# Binder edits on an actinobacterial membrane protein, one design at a time

The target is an integral membrane protein from Actinomycetes, and the sequence here may be only one domain of it. The binder is a 79-residue minibinder: two helices joined by a loop.

Target sequence: MNGALEGRDRWLVPLSLWGSFLANDGEEWLTMAATAPQTIERLGLSRRTPAALHRPSQRHVDVGIATMGLLCAAAAIDGVRTRGQGWLYQDVQLVFGVHGWGHLAAAAASGGYVTGVATSPTVVLPQWWWARRRLRRAGVADNARPVRAVALCGGWLLAAHGLSLAATRREQR

Starting binder: MEEEKEKVIKEMEFDEEELEFMYDIVTLAYARFQKSKPPDFSPEEIKKFEIPFKRADEIFEGILAIVKAENEEILEELE

Predicted complex (target, then binder):
Amino acid sequence: MNGALEGRDRWLVPLSLWGSFLANDGEEWLTMAATAPQTIERLGLSRRTPAALHRPSQRHVDVGIATMGLLCAAAAIDGVRTRGQGWLYQDVQLVFGVHGWGHLAAAAASGGYVTGVATSPTVVLPQWWWARRRLRRAGVADNARPVRAVALCGGWLLAAHGLSLAATRREQR
Amino acid sequence: MEEEKEKVIKEMEFDEEELEFMYDIVTLAYARFQKSKPPDFSPEEIKKFEIPFKRADEIFEGILAIVKAENEEILEELE
Repeated sequence: MNGALEGRDRWLVPLSLWGSFLANDGEEWLTMAATAPQTIERLGLSRRTPAALHRPSQRHVDVGIATMGLLCAAAAIDGVRTRGQGWLYQDVQLVFGVHGWGHLAAAAASGGYVTGVATSPTVVLPQWWWARRRLRRAGVADNARPVRAVALCGGWLLAAHGLSLAATRREQR
Repeated sequence: MEEEKEKVIKEMEFDEEELEFMYDIVTLAYARFQKSKPPDFSPEEIKKFEIPFKRADEIFEGILAIVKAENEEILEELE
């Protein structure tokens, strides 16, 4: 039971993850710095998050997105090389796809726009569903492990914020 | 042989049910977002981000129609 993506799907399925990242994080690149303070306030997260993250500068956003882009690019490359079988691709695809629901939930809870919410239902969730369908039809084994995926992507996200804070240290004064 | 066909049919039904469930959740979230729009956003800002939700609805409907047509063709080939 070791099917693999074939033909055009070998390229299109993993590269659609990269395309989905570009669309969703492109939205975040345009709107995160302007909207993050409102989102944090509306969701009641001020006491549960470091003050440095309440008003991220554009440079903070740039560094964070670039750092997350390295992970997504590596995952897309892994997906192409392994014809969809690679665990790195599958873990990142799982977490990135599911996080589209996170944007929707945050918007519903905050009662307004949240960075990333415009592309979540139009790009992220459709891409995730489509990728799962193609992998399933090709017989690709499920090599994603949810706990590992959350640990990897969550750890990478924390590192991305750490790098952003280090890169903006002078601005925090 | 008949087990293989039955397995394919069940997978098709699962795919369609999953897409329909996602579509229902997106539609529900959009309705809640519309009712909860904060007064801090200008009308221009609200318009800028509402269009994608309407398109998501149309995108999911289009995808479902395409999937149902493809599934019907596959089932005809299995006869």

The target's site is mostly helical. It has a greasy, aromatic part (Trp101, Leu104, Pro121, Pro126, Trp129, Trp130), a run of arginines (Arg132 to Arg137), and a loop with Gly111 and Tyr113. In the starting model, binder helix 1 sets Leu19 and Met22 against Trp129, while Asp15, Glu18 and Glu70 pair with arginines. The binder's loop sits near the target's Arg42 and Tyr113.

Nothing here was measured in a lab: the structures are models, and each effect is called from how a structure prediction model scores the interface. Each design is compared with the current lead, meaning the best so far.

## 1. Phe14→Met/Phe33→Met

The way I see it, Phe14→Met/Phe33→Met is a large predicted loss for binding, so the starting binder stays the current lead. Both residues are on binder helix 1. Phe14 only grazes the target's Arg132 and Arg136, while Phe33 rests on Gly112 and Tyr113. With both changed, the model can't settle on a placement. Met is still nonpolar, so the old contacts alone don't explain so big a drop.

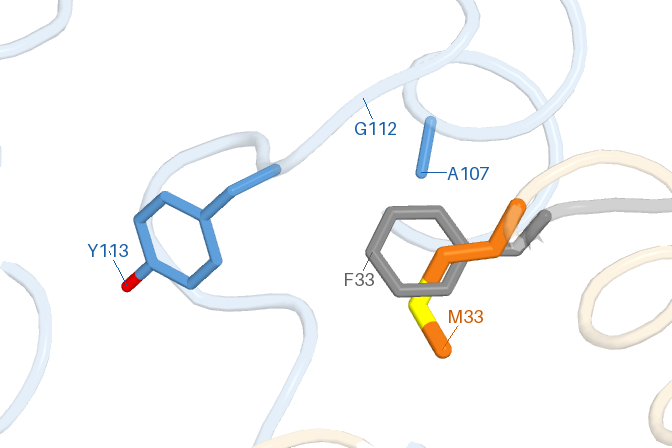
Close-up of Phe33→Met laid onto the earlier pose, with the old side chain gray, the new one orange and the target's Ala107, Gly112 and Tyr113 blue. Here and below, any dashes link polar atoms that lie close in one sampled model; the discussion ignores those that don't recur across predictions.

## 2. Met22→Ile/Ser36→Gly

Swapping in Met22→Ile/Ser36→Gly is predicted to leave a much weaker binder of the target, and the current lead is unchanged. Met22, mid helix 1, lies against the target's Trp101, Leu125 and Trp129. Ser36, near that helix's end, touches Gly111. The new design has no trustworthy pose. Ile is shorter and branched, so it may fill the space between those tryptophans less well, though the Ser36 edit could equally be to blame.

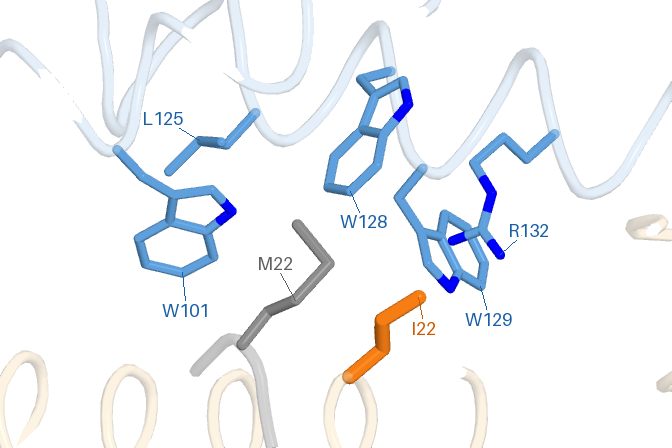
Close-up of Met22→Ile laid onto the earlier pose, with the target's Trp101, Leu125, Trp128, Trp129 and Arg132.

## 3. Glu18→Asp/Ser36→Gly

For this binder, Glu18→Asp/Ser36→Gly hinders binding badly, by prediction, and the current lead holds. Glu18 on helix 1 does two jobs: it lies on the target's Trp129 and forms a salt bridge with Arg132. Ser36 again starts out against Gly111. No reliable placement comes back for the pair. Asp keeps the negative charge on a shorter side chain, which may not reach Arg132 as well.

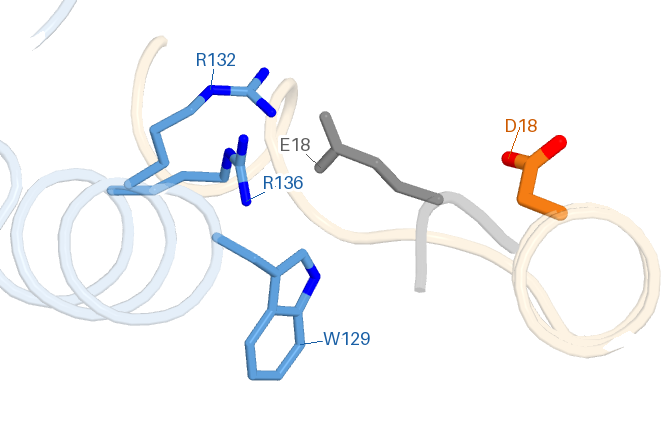
Close-up of Glu18→Asp laid onto the earlier pose, with the target's Trp129, Arg132 and Arg136.

## 4. Pro38→Trp/Glu45→Gln/Ile66→Met/Val67→Met

The way I see it, Pro38→Trp/Glu45→Gln/Ile66→Met/Val67→Met is a predicted gain for binding, and this design becomes the current lead. In the loop, Pro38 touches the target's Arg42 and Gly112, whereas Trp38 lies on Tyr113. On helix 2, Val67 contacts Trp129, and Met67 adds Arg133. Positions 45 and 66 have no steady contact before or after. Asp40 loses its salt bridge with Arg42, yet the design still improves. An aromatic partner for Tyr113 is a plausible help, but the four edits aren't separated.

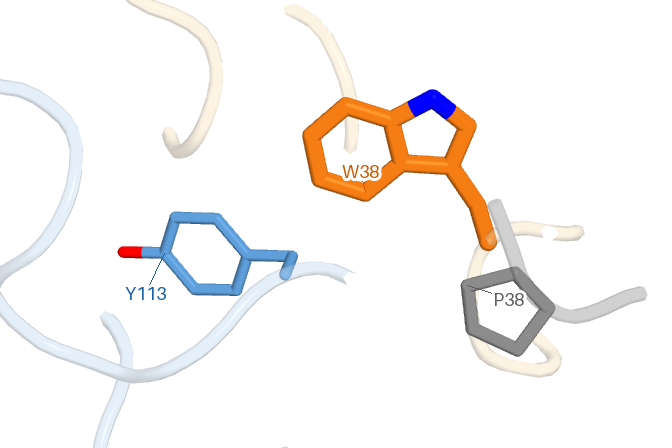
Close-up of Pro38→Trp, the old binder laid onto the new pose, with the target's Tyr113.

## 5. Pro52→Ile/Phe60→Ile

Swapping in Pro52→Ile/Phe60→Ile is predicted to leave a far weaker binder of the target, so the current lead stays put. Both positions are on helix 2. In this lead Pro52 has no steady contact, and Phe60 lightly meets the target's Pro121 and Pro126. The double edit gives no dependable pose. Giving up the aromatic ring at 60, beside two prolines, may be part of the cost.

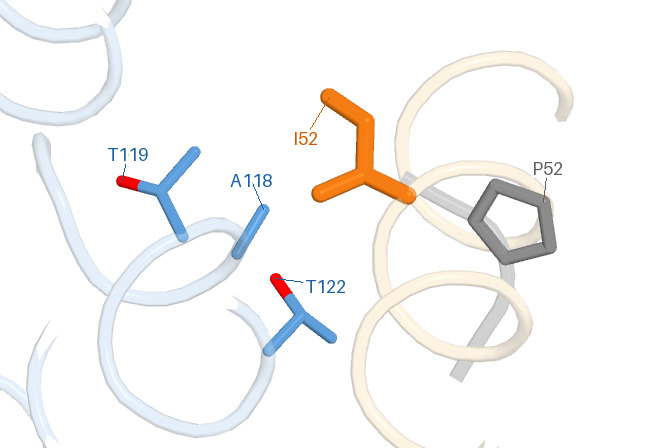
Close-up of Pro52→Ile laid onto the earlier pose, with the target's Ala118, Thr119 and Thr122.

## 6. Leu19→Ile/Ser36→Asn

For this binder, Leu19→Ile/Ser36→Asn strongly hinders binding in the prediction, and the current lead is kept. Leu19 on helix 1 covers the target's Trp129, and the Ser36 side chain hydrogen-bonds to the backbone of Gly111. The edited binder can't be placed with confidence. Ile is as greasy as Leu and Asn can also hydrogen-bond, so the chemistry offers no simple reason for the size of the loss.

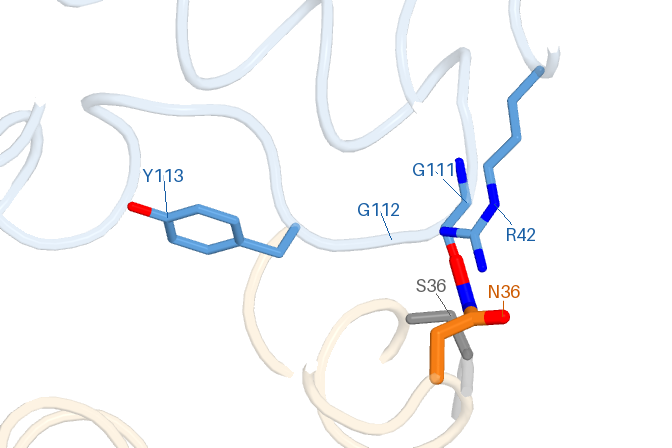
Close-up of Ser36→Asn, with the target's Arg42, Gly111, Gly112 and Tyr113.

## 7. Asp15→Ala/Ser36→Ala/Ala56→Met/Glu70→Lys

The way I see it, Asp15→Ala/Ser36→Ala/Ala56→Met/Glu70→Lys is a severe predicted loss for binding, and the current lead survives. Asp15 (helix 1) has salt bridges with the target's Arg133 and Arg136, and Glu70 (helix 2) with Arg133, Arg134 and Arg137. Ser36 hydrogen-bonds to Gly111's backbone, and Ala56 only brushes Thr122. The edited design has no credible pose. Removing one negative charge and reversing another in front of arginines is the likeliest reason.

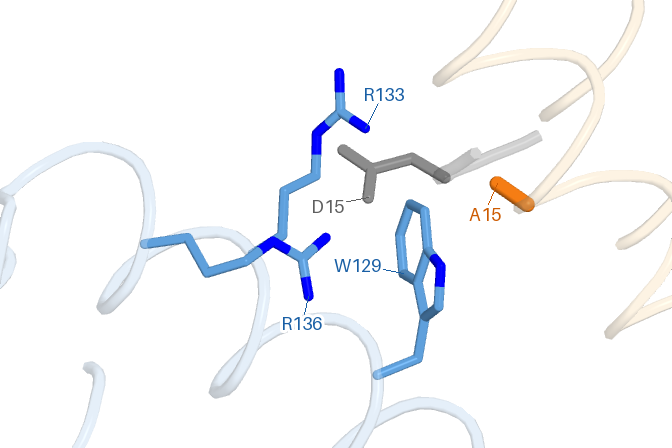
Close-up of Asp15→Ala, with the target's Trp129, Arg133 and Arg136.

## 8. Leu19→Tyr/Phe60→Ile

Swapping in Leu19→Tyr/Phe60→Ile is predicted to leave a weaker binder of the target, and the current lead remains. This time the pose is readable. Tyr19 keeps the target's Trp129 and adds Pro126, while Ile60 keeps a faint touch on Pro121 but drops Pro126. Elsewhere, Ile25 lets go of Trp101, and Glu11 gains a salt bridge with Arg136. Gains and losses are mixed, so the contacts don't settle why it falls.

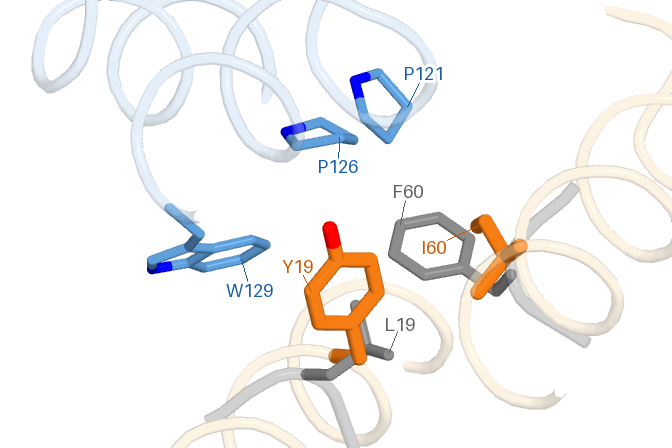
Close-up of Leu19→Tyr and Phe60→Ile, the old binder laid onto the new pose, with the target's Pro121, Pro126 and Trp129.

## 9. Glu11→Gln/Phe49→Met

For this binder, Glu11→Gln/Phe49→Met is predicted to help binding, and it becomes the current lead. Glu11, early in helix 1, has no steady contact, while Gln11 rests on the target's Arg136. On helix 2, Phe49 sits on Leu30 and Thr31, and Met49 on Thr31 and Tyr113. Met keeps this spot nonpolar, which may be enough here, but which edit matters more is unknown.

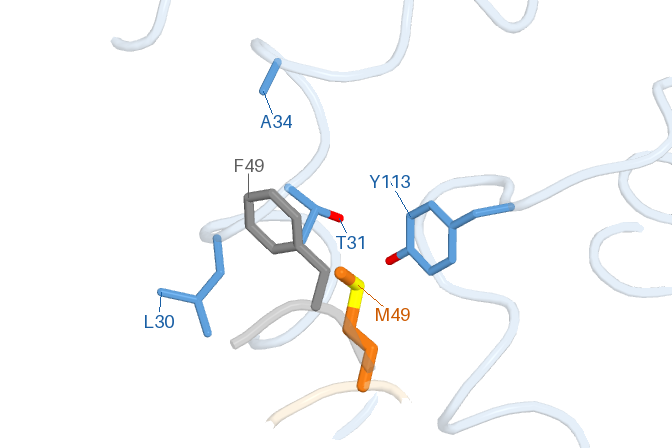
Close-up of Phe49→Met, with the target's Leu30, Thr31, Ala34 and Tyr113.

## 10. Phe41→Leu/Pro52→Ile

The way I see it, Phe41→Leu/Pro52→Ile is a predicted gain for binding, and it takes over as the current lead. The whole pose shifts. Loop residue 41 moves from the target's Thr35 and Tyr113 to Gly111 and Gly112. On helix 2, Pro52 meets only Ala118, while Ile52 reaches Tyr113, Val117 and Ala118. A larger greasy side chain plausibly suits that patch. Pro52→Ile also appears in design 5, which fared badly, so its effect seems to depend on what accompanies it.

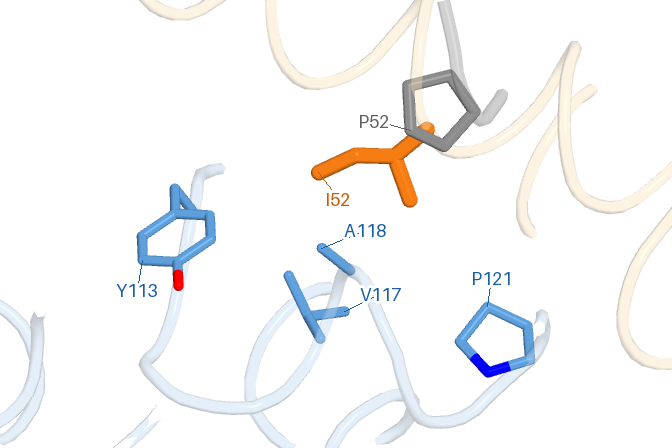
Close-up of Pro52→Ile, the old binder laid onto the new pose, with the target's Tyr113, Val117, Ala118 and Pro121.

## 11. Phe33→Tyr/Asp40→Asn

Swapping in Phe33→Tyr/Asp40→Asn is predicted to leave a much weaker binder of the target, so the current lead stands. In this lead Phe33 (helix 1) has no steady contact, and Tyr33 gains just a light one with the target's Tyr113. In the loop, Asp40 lightly touches Arg42, and Asn40 lightly touches Gln38 instead. Asn has no charge to offer Arg42, but a contact that weak hardly accounts for so large a loss.

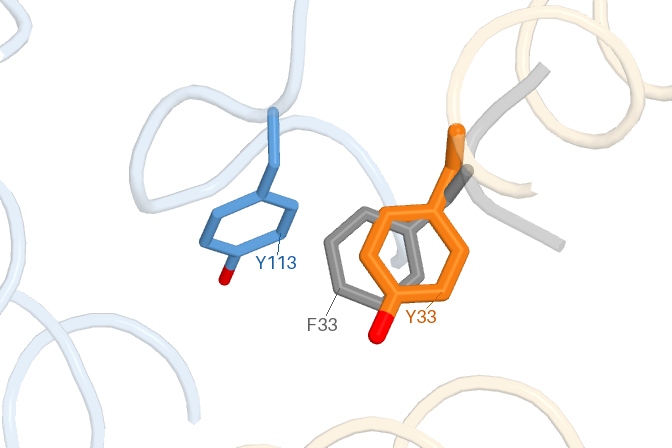
Close-up of Phe33→Tyr, the old binder laid onto the new pose, with the target's Tyr113.

## 12. Ala56→Gly/Ile63→Leu

For this binder, Ala56→Gly/Ile63→Leu helps binding, again by prediction, and it is the new current lead. Both are on helix 2. Ala56 sits on the target's Pro121, while Gly56 barely reaches Thr122. Ile63 covers Pro126 and Trp129, and Leu63 adds Trp130. The pose shifts too, with Phe21 now meeting Trp101 and Asp15 meeting Trp129. More greasy contact with the tryptophans is a reasonable explanation, though not an isolated one.

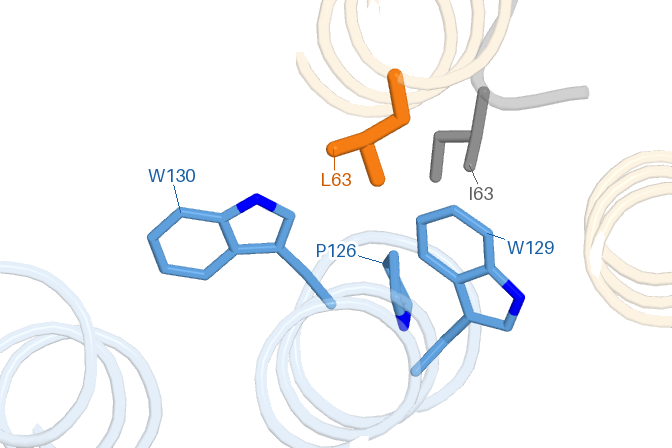
Close-up of Ile63→Leu, with the target's Pro126, Trp129 and Trp130.

## 13. Phe14→Arg/Ala29→Tyr

The way I see it, Phe14→Arg/Ala29→Tyr is a non-event for binding, at least as predicted, and the current lead is kept. Position 14 has no steady contact either way. Ala29, on helix 1, grazes the target's Pro121, whereas Tyr29 lies on Leu104 and Val117 and its side chain hydrogen-bonds to Leu104's backbone. Those look like useful additions, and nothing in the contacts says why they don't pay.

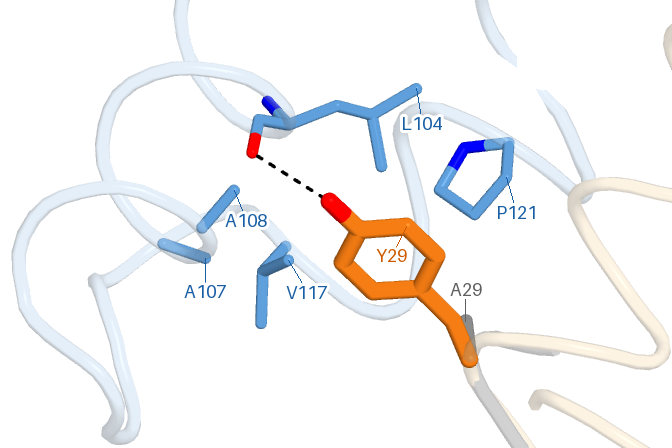
Close-up of Ala29→Tyr, with the target's Leu104, Ala107, Ala108, Val117 and Pro121.

## 14. Lys48→Tyr/Phe53→Leu

Swapping in Lys48→Tyr/Phe53→Leu is predicted to leave a far weaker binder of the target, and the current lead is unchanged. On helix 2, Tyr48 improves a slight touch on the target's Leu30 into a proper contact. Phe53 covers Ala118 and Thr122, but Leu53 keeps only Ala118. Leu63 also loses Trp129. The smaller, ringless side chain at 53 may cover less of the target, but the pair isn't separated.

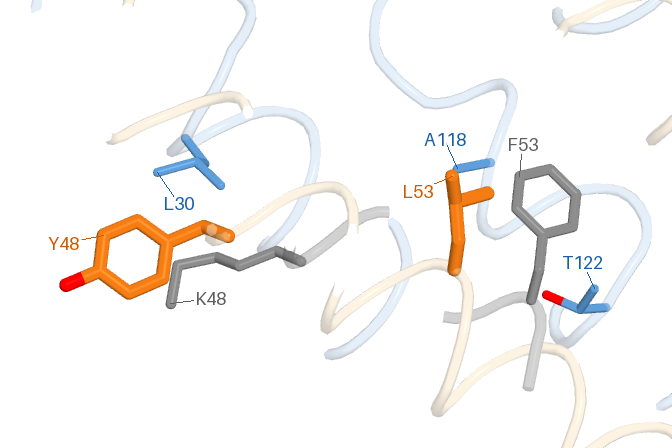
Close-up of Phe53→Leu and Lys48→Tyr, with the target's Leu30, Ala118 and Thr122.

## 15. Phe21→Trp/Asn71→Asp

For this binder, Phe21→Trp/Asn71→Asp hinders binding, the model predicts, and the current lead stays. Phe21 on helix 1 rests on the target's Trp101, and Trp21 finds no steady partner. On helix 2, Asn71 hydrogen-bonds to Arg133, and Asp71 makes a salt bridge with it instead. The lost aromatic contact may outweigh the added charge pairing.

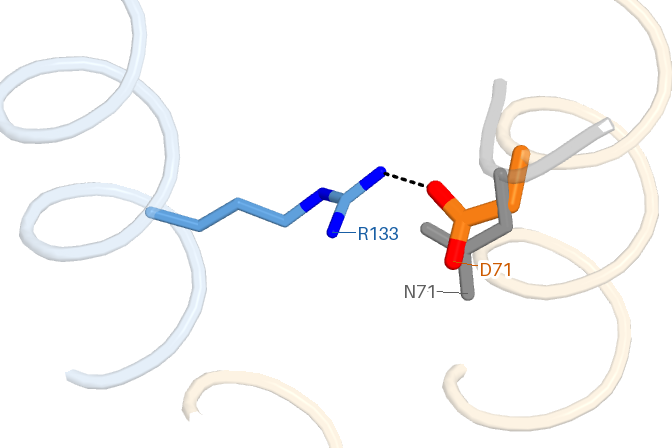
Close-up of Asn71→Asp, with the target's Arg133.

## The design that comes out on top

The overall best is design 12, which carries the edits from designs 4, 9, 10 and 12. It is predicted to be far better than the start, with a confidently modelled interface.

Final binder: MEEEKEKVIKQMEFDEEELEFMYDIVTLAYARFQKSKWPDLSPEQIKKMEIIFKRGDEIFEGLLAMMKAENEEILEELE

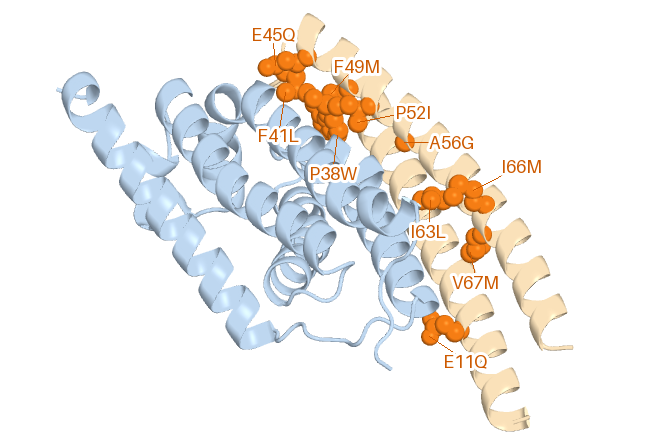
The whole final complex, target pale blue and binder pale orange, with the side chains that differ from the start as orange spheres.

## What this target wants from a binder

The predictions favor a greasy core flanked by negative charge. On the binder's helix 1, Leu19, Met22 and Phe21 cover the target's Trp129 and Trp101. Every edit tried at these three came in a losing design, so keep them nonpolar and change them cautiously. On helix 2, Leu63 and Met67 do similar work on Trp129, Ile52 and Phe53 cover Ala118 and Thr122, and Phe60 meets Pro126. Phe60→Ile lost in both its pairings.

Facing the arginines, acidic side chains fit best: Asp15, Glu18 and Glu70. Avoid removing or reversing those charges. Even shortening Glu18 came with a large predicted loss, although Ser36 changed alongside it. An extra charge isn't automatically a benefit, as Asn71→Asp shows.

Near Tyr113, the loop does well with Trp38 and Leu41, though neither was tested alone. Ser36 and Phe33 are best left alone: every design that changed either fell far behind, even though neither has a steady contact in the final model and neither was edited by itself. Finally, don't judge by added contacts alone, since Ala29→Tyr gained several in a design that scored no better.